Scientist: The target is the prophage maintenance system killer protein from Enterococcus.

Target sequence: MTIYLTAKDIIRTNAKVISRFSEGETIGVKEAHSLDMTIKQPSQAVFEKELYPTIYDKASILVINLVTKRPFHNGNKRTAFVAKITFLELNGYTTSFSQQEAIHFILDITVIDTPTT

Starting nanobody, numbered sequentially: DVQLVESGGGSVQAGGSLRLSCAASGKTYSISAMGWFRQAPGKEREGVAAGLELLDRTYYADSVKGRFTVSLDNAENTVYLQMNSLKPEDTALYYCAAKKTAQPGYLVPGKYDYWGQGTQVTVSS

Folding the sequences together gives this model.
């Protein structure tokens, strides 16, 4: 049985990856409907078939939605990175970074966004 | 490279309360979960309560649900165990433990990477 992230989980993740020294950045949920869709889409099914059948399909659509639909004012890419790792770990999969190592890495970087990882 | 130090143990009469604390030091950024375990004489170490550092999720053994509450103070790198309605069966050496990953097994001793020395809890009739 897949363990899914809740809106609360993603909001806490976003809060953790935002630098406390970022000036002028608006914090929090920008678009609540977008966030709701983001958390629900990995589990969606049509005609009793899951649209995202593998754990990695589910993780991918979670990341894509966070990056493209941008439910938060800031930190959507950073949130996507940590959320992917968190989702995989909660479901028993091994990752290159643990969730806390990913957060630590993000908070040590002075660059606001990185294009990959 | 993480050190865990428990405190707050002691003796109490049945029905009483105690609050255990565990302070983490060292490479605490590597900790994804913290938990409490206990071992009574002649018994195997068992999971009591655990929580995730990032997510607001907690896990409890059936024997302590409704009586014990685990909480994490991320700013202080400290985990607490509030133990209410204590029973003689709760008498044990209580250990704090830390887990590097958020993978399942939050009440499984073998899934934890760092351990404290333990603090004794004794509940008399």
């Amino acid at each position: 049985m897949t363990i899914y992230l809740t809106a609360k989980d993603i909001i806490r993740t976003n809060a953790k990856v935002i630098s406390r020294f970022s000036e002028g950045e608006t914090i929090g949920v920008k678009e609540a409907h977008s966030l709701d869709m983001t958390i629900k889409q990995p589990s969606q099914a049509v005609f009793e078939k899951e649209l995202y059948p593998t754990i990695y399909d589910k993780a991918s659509i979670l990341v894509i939605n966070l990056v493209t639909k941008r439910p938060f004012h800031n930190g959507n890419k950073r949130t996507a990175f940590v959320a992917k790792i968190t989702f995989l770990e909660l479901n028993g999969y091994t990752t290159s970074f643990s969730q806390q190592e990913a957060i630590h890495f993000i908070l040590d970087i002075t660059v606001i966004d990185t294009p990959t990882t | 490279d993480v050190q865990l130090v428990e405190s707050g143990g002691g003796s109490v009469q049945a029905g009483g309360s105690l609050r255990l604390s565990c302070a983490a030091s060292g490479k605490t950024y590597s900790i994804s979960a913290m938990g409490w375990f206990r071992q009574a004489p002649g018994k195997e170490r068992e999971g009591v309560a655990a929580g995730l550092e990032l997510l607001d999720r907690t896990y409890y053994a059936d024997s302590v649900k409704g009586r014990f509450t685990v909480s994490l103070d991320n700013a202080e790198n400290t985990v607490y165990l509030q133990m209410n309605s204590l029973k003689p069966e709760d008498t044990a050496l209580y250990y704090c433990a830390a887990k590097k990953t958020a993978q399942p097994g939050y009440l499984v001793p073998g899934k934890y990477d760092y351990w404290g020395q333990g603090t004794q809890v004794t509940v008399s009739s």

All structures and binding effects here are computed, not measured.

Does the binder bind better with leucine 52 to arginine and leucine 55 to methionine? In CDR2, Leu52 grazes target Leu90, while Leu55 rests against target Asp9, Thr86 and Leu90.

Colleague: No, predicted binding is far worse. No reliable pose emerges, so contacts cannot explain the loss or separate the two mutations.

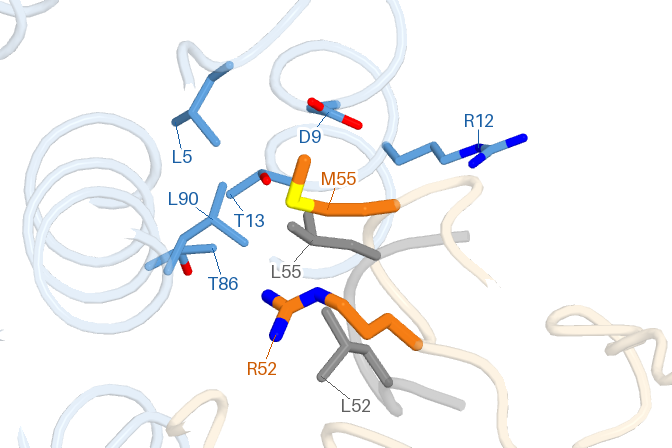
Leucine 52 to arginine and leucine 55 to methionine (old side chains gray, new orange), with target Asp9, Thr86 and Leu90 in blue. Only one of the repeated predictions is pictured each time, with dashes for its possible hydrogen bonds; the text counts only contacts that most of the models share.

Scientist: What would you expect from tyrosine 29 to histidine, serine 32 to alanine, leucine 55 to asparagine and lysine 100 to tyrosine? In CDR1, Tyr29 touches target His104 and Ser32 touches target Gln99; CDR3's Lys100 skims target Ser98.

Colleague: Much weaker predicted binding. His29 keeps its contact, while Ala32 and Tyr100 hardly reach the target. Asn55 hydrogen-bonds to target Gln99 but leaves Thr86 and Leu90. Losing that nonpolar contact may contribute.

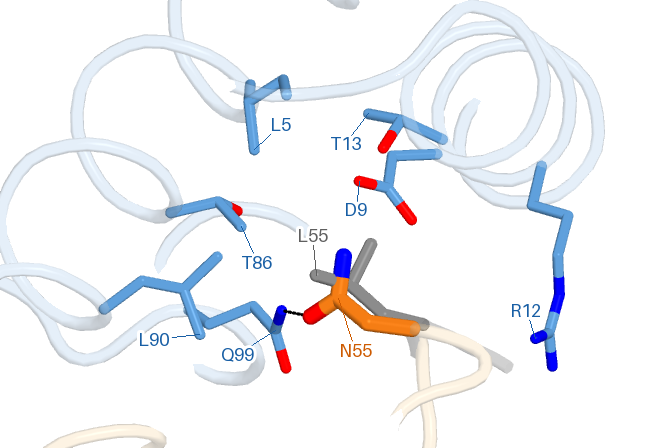
Leucine 55 to asparagine, with target Asp9, Thr86, Leu90 and Gln99.

Scientist: Is tyrosine 29 to leucine alone, beside target His104, a gain-of-binding mutation?

Colleague: No, it is predicted to lose binding. Leu29 still meets His104, but binder Ala102 loses contact with target Gln99. In this pose, a flat ring may suit the histidine better than a branched chain.

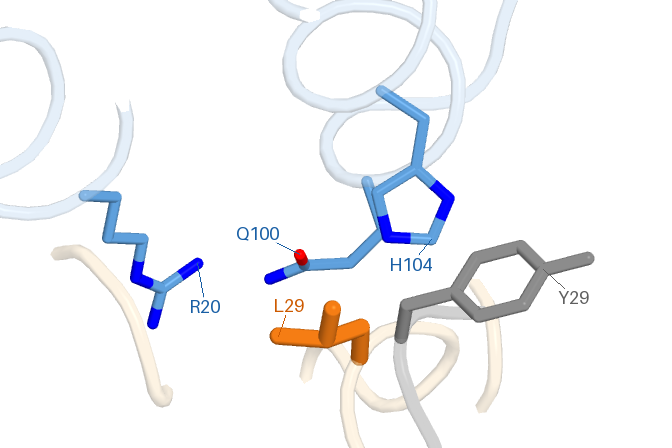
Tyrosine 29 to leucine, with target Arg20, Gln100 and His104.

Scientist: Suppose we introduce tyrosine 29 to phenylalanine and alanine 102 to valine. What happens? CDR3's Ala102 touches target Gln99 and hydrogen-bonds through its backbone to target Glu89.

Colleague: Little change is predicted, so the parent sequence stays. Phe29 keeps target His104, suggesting the hydroxyl is dispensable. Val102 keeps the backbone bond and leans on target Glu89 and Leu90 instead of Gln99. Gains and losses may cancel.

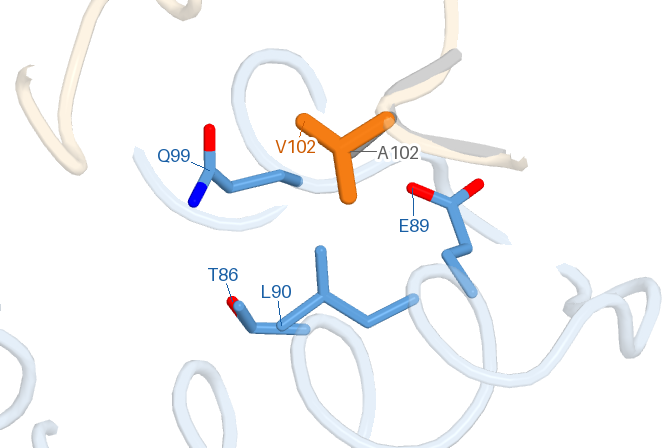
Alanine 102 to valine, with target Glu89, Leu90 and Gln99.

Scientist: Does tyrosine 29 to methionine with serine 32 to glutamate, at the contacts with target His104 and Gln99, weaken or strengthen binding?

Colleague: It greatly weakens predicted binding. Glu32 adds hydrogen bonds to target Gln99 and Gln100, but Met29 loses target His104. The new bonds may not repay that loss and the cost of taking a charge out of water.

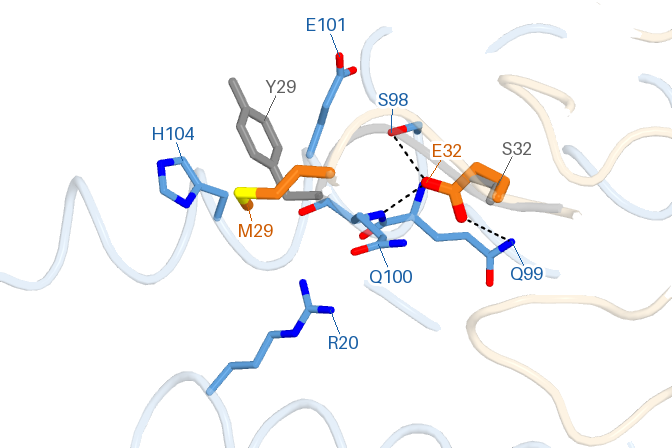
Tyrosine 29 to methionine and serine 32 to glutamate, with target Gln99, Gln100 and His104.

Scientist: Is binding better with just serine 32 to isoleucine, next to target Gln99?

Colleague: No, it is computed to be far worse, with no dependable pose. Perhaps this position has room only for a small residue.

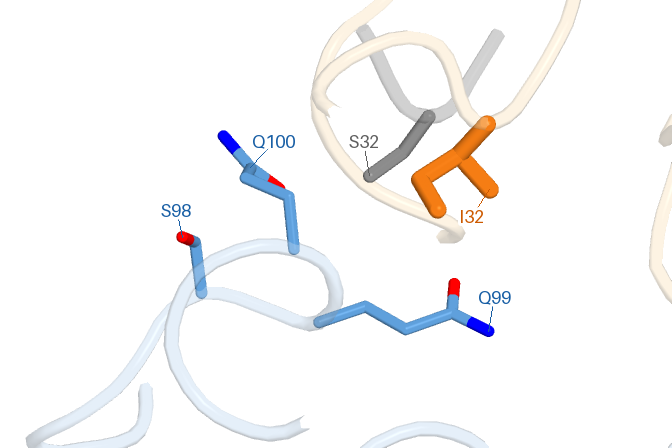
Serine 32 to isoleucine, with target Ser98, Gln99 and Gln100.

Scientist: What do you expect from leucine 55 to phenylalanine, where leucine meets target Asp9, Thr86 and Leu90?

Colleague: A large drop in predicted binding. The candidate cannot be placed with confidence. Both residues are hydrophobic, so I suspect shape matters.

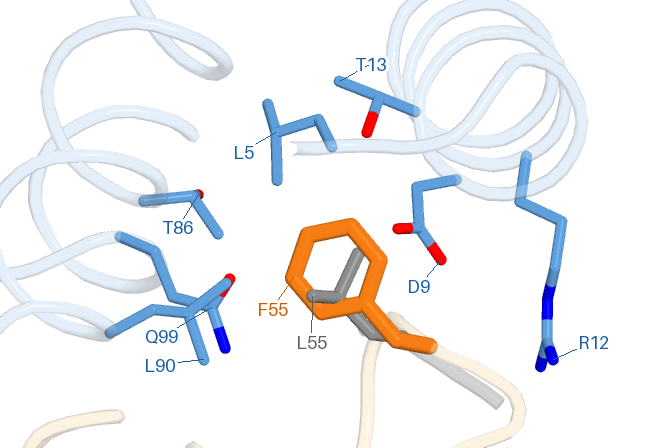
Leucine 55 to phenylalanine, with target Leu5, Asp9, Thr86 and Leu90.

Scientist: Does tyrosine 29 to glycine with isoleucine 31 to aspartate count as a gain? Tyr29 lies against target His104, and Ile31 just brushes target Gln100.

Colleague: No, predicted binding falls sharply, and the pose is too uncertain to interpret. Removing two bulky side chains might unsettle CDR1.

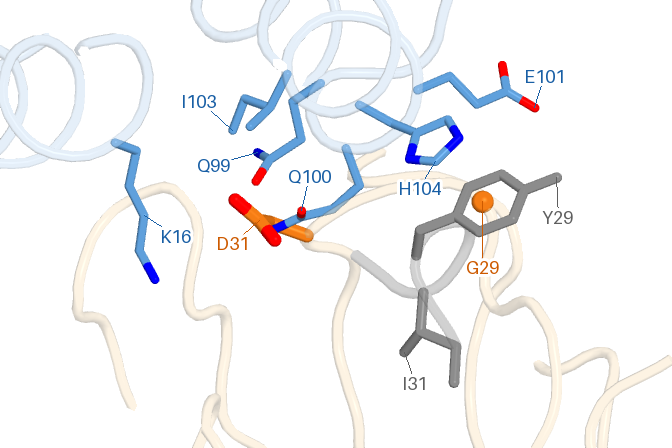
Tyrosine 29 to glycine and isoleucine 31 to aspartate, laid onto the parent's pose, with target Gln100 and His104.

Scientist: What happens with leucine 54 to tryptophan? This CDR2 leucine touches target Lys16, Gln99 and Ile103, and its backbone bonds to target Arg12.

Colleague: Predicted binding improves, and this becomes the parent sequence. Trp54 lies against target Lys16, Val17 and Val82, with backbone hydrogen bonds to Thr13. Binder Glu53 gains salt bridges to target Lys16 and Arg20. The larger ring probably fills the valine patch and reseats the loop.

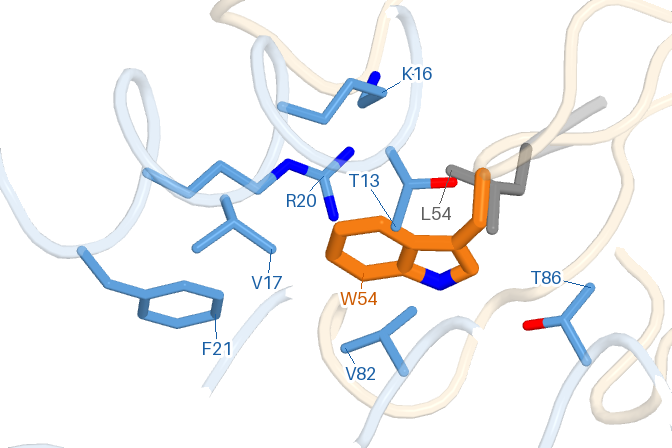
Leucine 54 to tryptophan, with target Thr13, Lys16, Val17 and Val82.

Scientist: Does changing that tryptophan 54 to tyrosine, plus lysine 100 to arginine, weaken or strengthen binding? Binder Lys100 has no lasting contact here.

Colleague: It strengthens predicted binding, and both mutations carry forward. Tyr54 keeps the bonds to target Thr13, trades Val17 for Gln99, and hydrogen-bonds to Arg20. Arg100 makes no consistent contact, so the polar-tipped ring is the likelier cause, though it is not isolated.

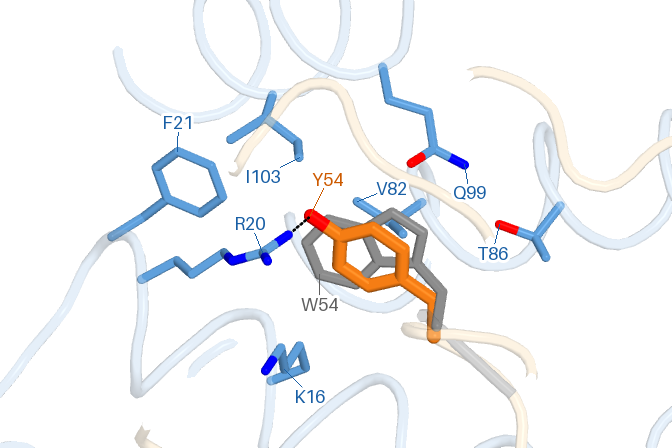
Tryptophan 54 to tyrosine, with target Lys16, Arg20, Val82 and Gln99.

Scientist: Is binding better with serine 32 to lysine, glutamate 53 to arginine, tyrosine 54 to leucine and alanine 102 to leucine? The old residues bond to target Gln99, Lys16, Thr13 and Glu89, respectively.

Colleague: No, the prediction is far worse, and the binder shifts. Arg53 loses the salt bridges, and Leu54 meets only target Leu107. Lys32 bonds to target Gln100, and Leu102 touches target Thr86 and Glu89. Repulsion from the target's basic residues and loss of the ring may both hurt.

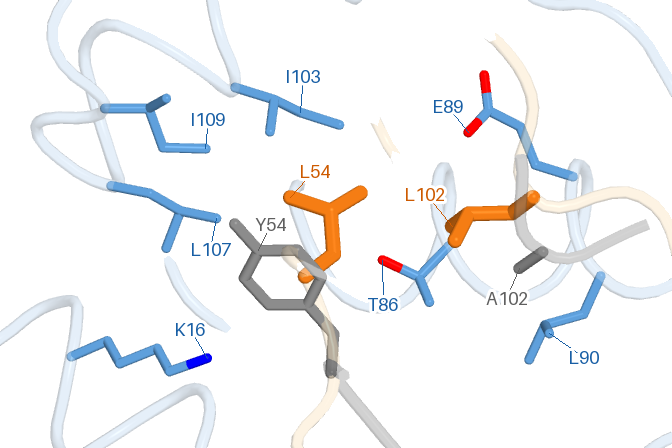
Tyrosine 54 to leucine and alanine 102 to leucine, with target Thr86, Glu89 and Leu107.

Scientist: What would you expect from tyrosine 29 to arginine, serine 30 to isoleucine, alanine 33 to valine and glutamine 103 to arginine? Tyr29 now touches target Gln100, while Ser30 and Ala33 lack stable contacts. CDR3's Gln103 touches target Glu89 and hydrogen-bonds to Tyr93 and Thr94.

Colleague: Stronger predicted binding, so all four join the parent sequence. Arg29 hydrogen-bonds with target Arg20 and lies along it, Phe21 and Ile103. Ile30 reaches target Gln99, while Val33 has no steady partner. Arg103 touches target Glu89 and Thr94 without the old bonds. A closer CDR1 fit may explain the gain, but no single mutation can be credited.

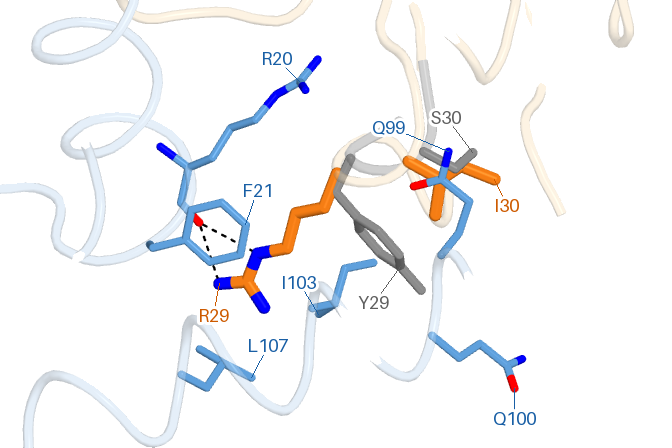
Tyrosine 29 to arginine and serine 30 to isoleucine, with target Arg20, Phe21, Gln99 and Ile103.

Scientist: Is aspartate 56 to asparagine with proline 104 to phenylalanine a gain-of-binding candidate? Asp56 touches target Lys8 and bonds through its backbone to Asp9; Pro104 skims target Glu89, Leu90 and Gly92.

Colleague: No, a large loss is predicted. Asn56 keeps both contacts, Phe104 finds none that last, and two hydrogen bonds disappear elsewhere. The local contacts explain little, though the charge near target Lys8 or proline's stiffness may matter.

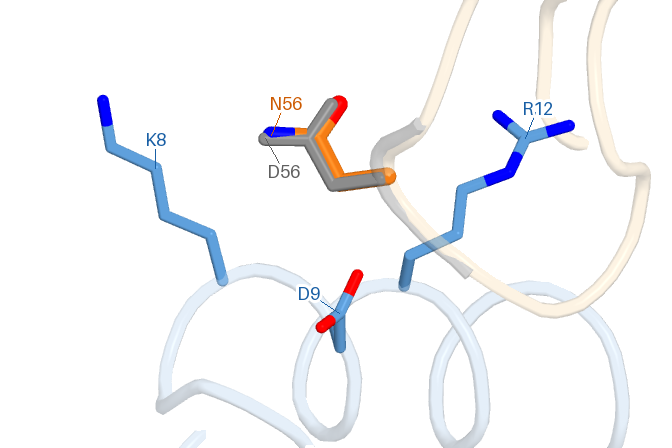
Aspartate 56 to asparagine, with target Lys8, Asp9 and Arg12.

Scientist: Suppose we combine tyrosine 54 to leucine, arginine 57 to methionine, tyrosine 59 to histidine and arginine 100 to leucine. What follows? Tyr54 covers the target's valine patch, and Arg57 bonds to target Tyr4 and pairs with Asp9. Tyr59 grazes target Leu90, and Arg100's backbone bonds to target Gln99.

Colleague: Modelled binding weakens greatly, and the pose moves. Leu54 returns to its starting contacts, Met57 meets only target Leu90, and His59 and Leu100 hardly engage. CDR1 loses bonds to target Arg20. Losing the ring and salt bridge together plausibly dislodges CDR2.

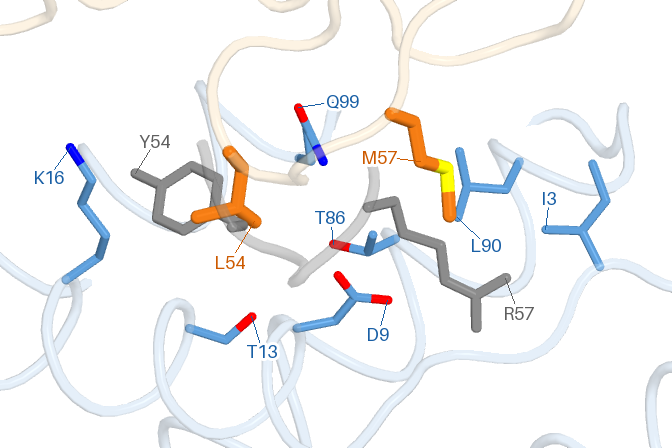
Tyrosine 54 to leucine and arginine 57 to methionine, with target Asp9, Thr13, Lys16 and Leu90.

Scientist: Does leucine 52 to tryptophan weaken or strengthen binding? Leu52's backbone now bonds to target Arg12.

Colleague: It sharply weakens predicted binding. Trp52 keeps that bond and reaches target Thr86 and Leu90. However, binder Arg29 and Ile31 lose backbone bonds to target Arg20, and binder Glu53 loses its salt bridge to target Arg12. The added bulk may displace its neighbours.

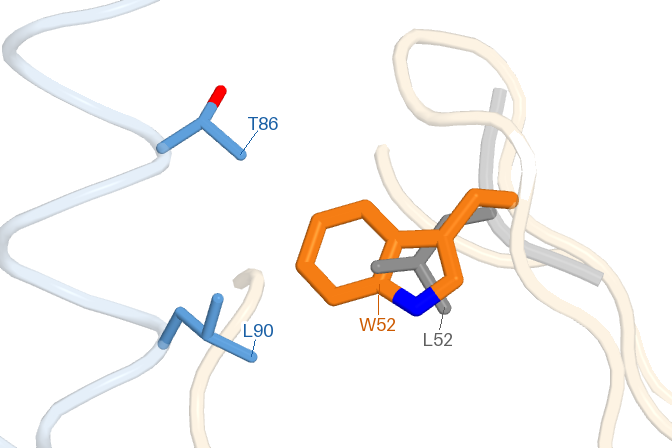
Leucine 52 to tryptophan, with target Thr86 and Leu90.

Scientist: Which candidate is best overall?

Colleague: The one carrying Arg29, Ile30, Val33, Tyr54, Arg100 and Arg103. It is predicted to bind far better than the starting nanobody, with a confidently modelled interface.

Its sequence: DVQLVESGGGSVQAGGSLRLSCAASGKTRIISVMGWFRQAPGKEREGVAAGLEYLDRTYYADSVKGRFTVSLDNAENTVYLQMNSLKPEDTALYYCAAKRTARPGYLVPGKYDYWGQGTQVTVSS

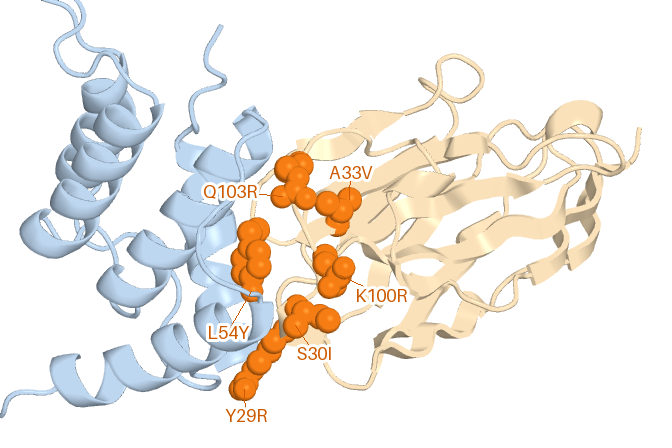
The final complex, with the target pale blue, the binder pale orange and the mutated side chains as orange spheres.

Scientist: What does this target want from a binder?

Colleague: The predictions favor an interface built around CDR2. That means an aromatic ring at 54 against target Val17 and Val82, leucine at 55 against target Thr86 and Leu90, and matching charges: Glu53 for target Arg12, Lys16 and Arg20, and Arg57 for target Asp9. Support comes from CDR1, carrying Arg29 and Ile30 and bonding through its backbone to target Arg20, from framework residues 73 to 77, and from CDR3 beside target Glu89.

They favor keeping a small serine at 32 and avoiding large rings at 52 and 55. Less certainly, since these mutations come in groups, they argue against reversing the charge at 53, removing it at 56 or 57, or replacing binder Pro104.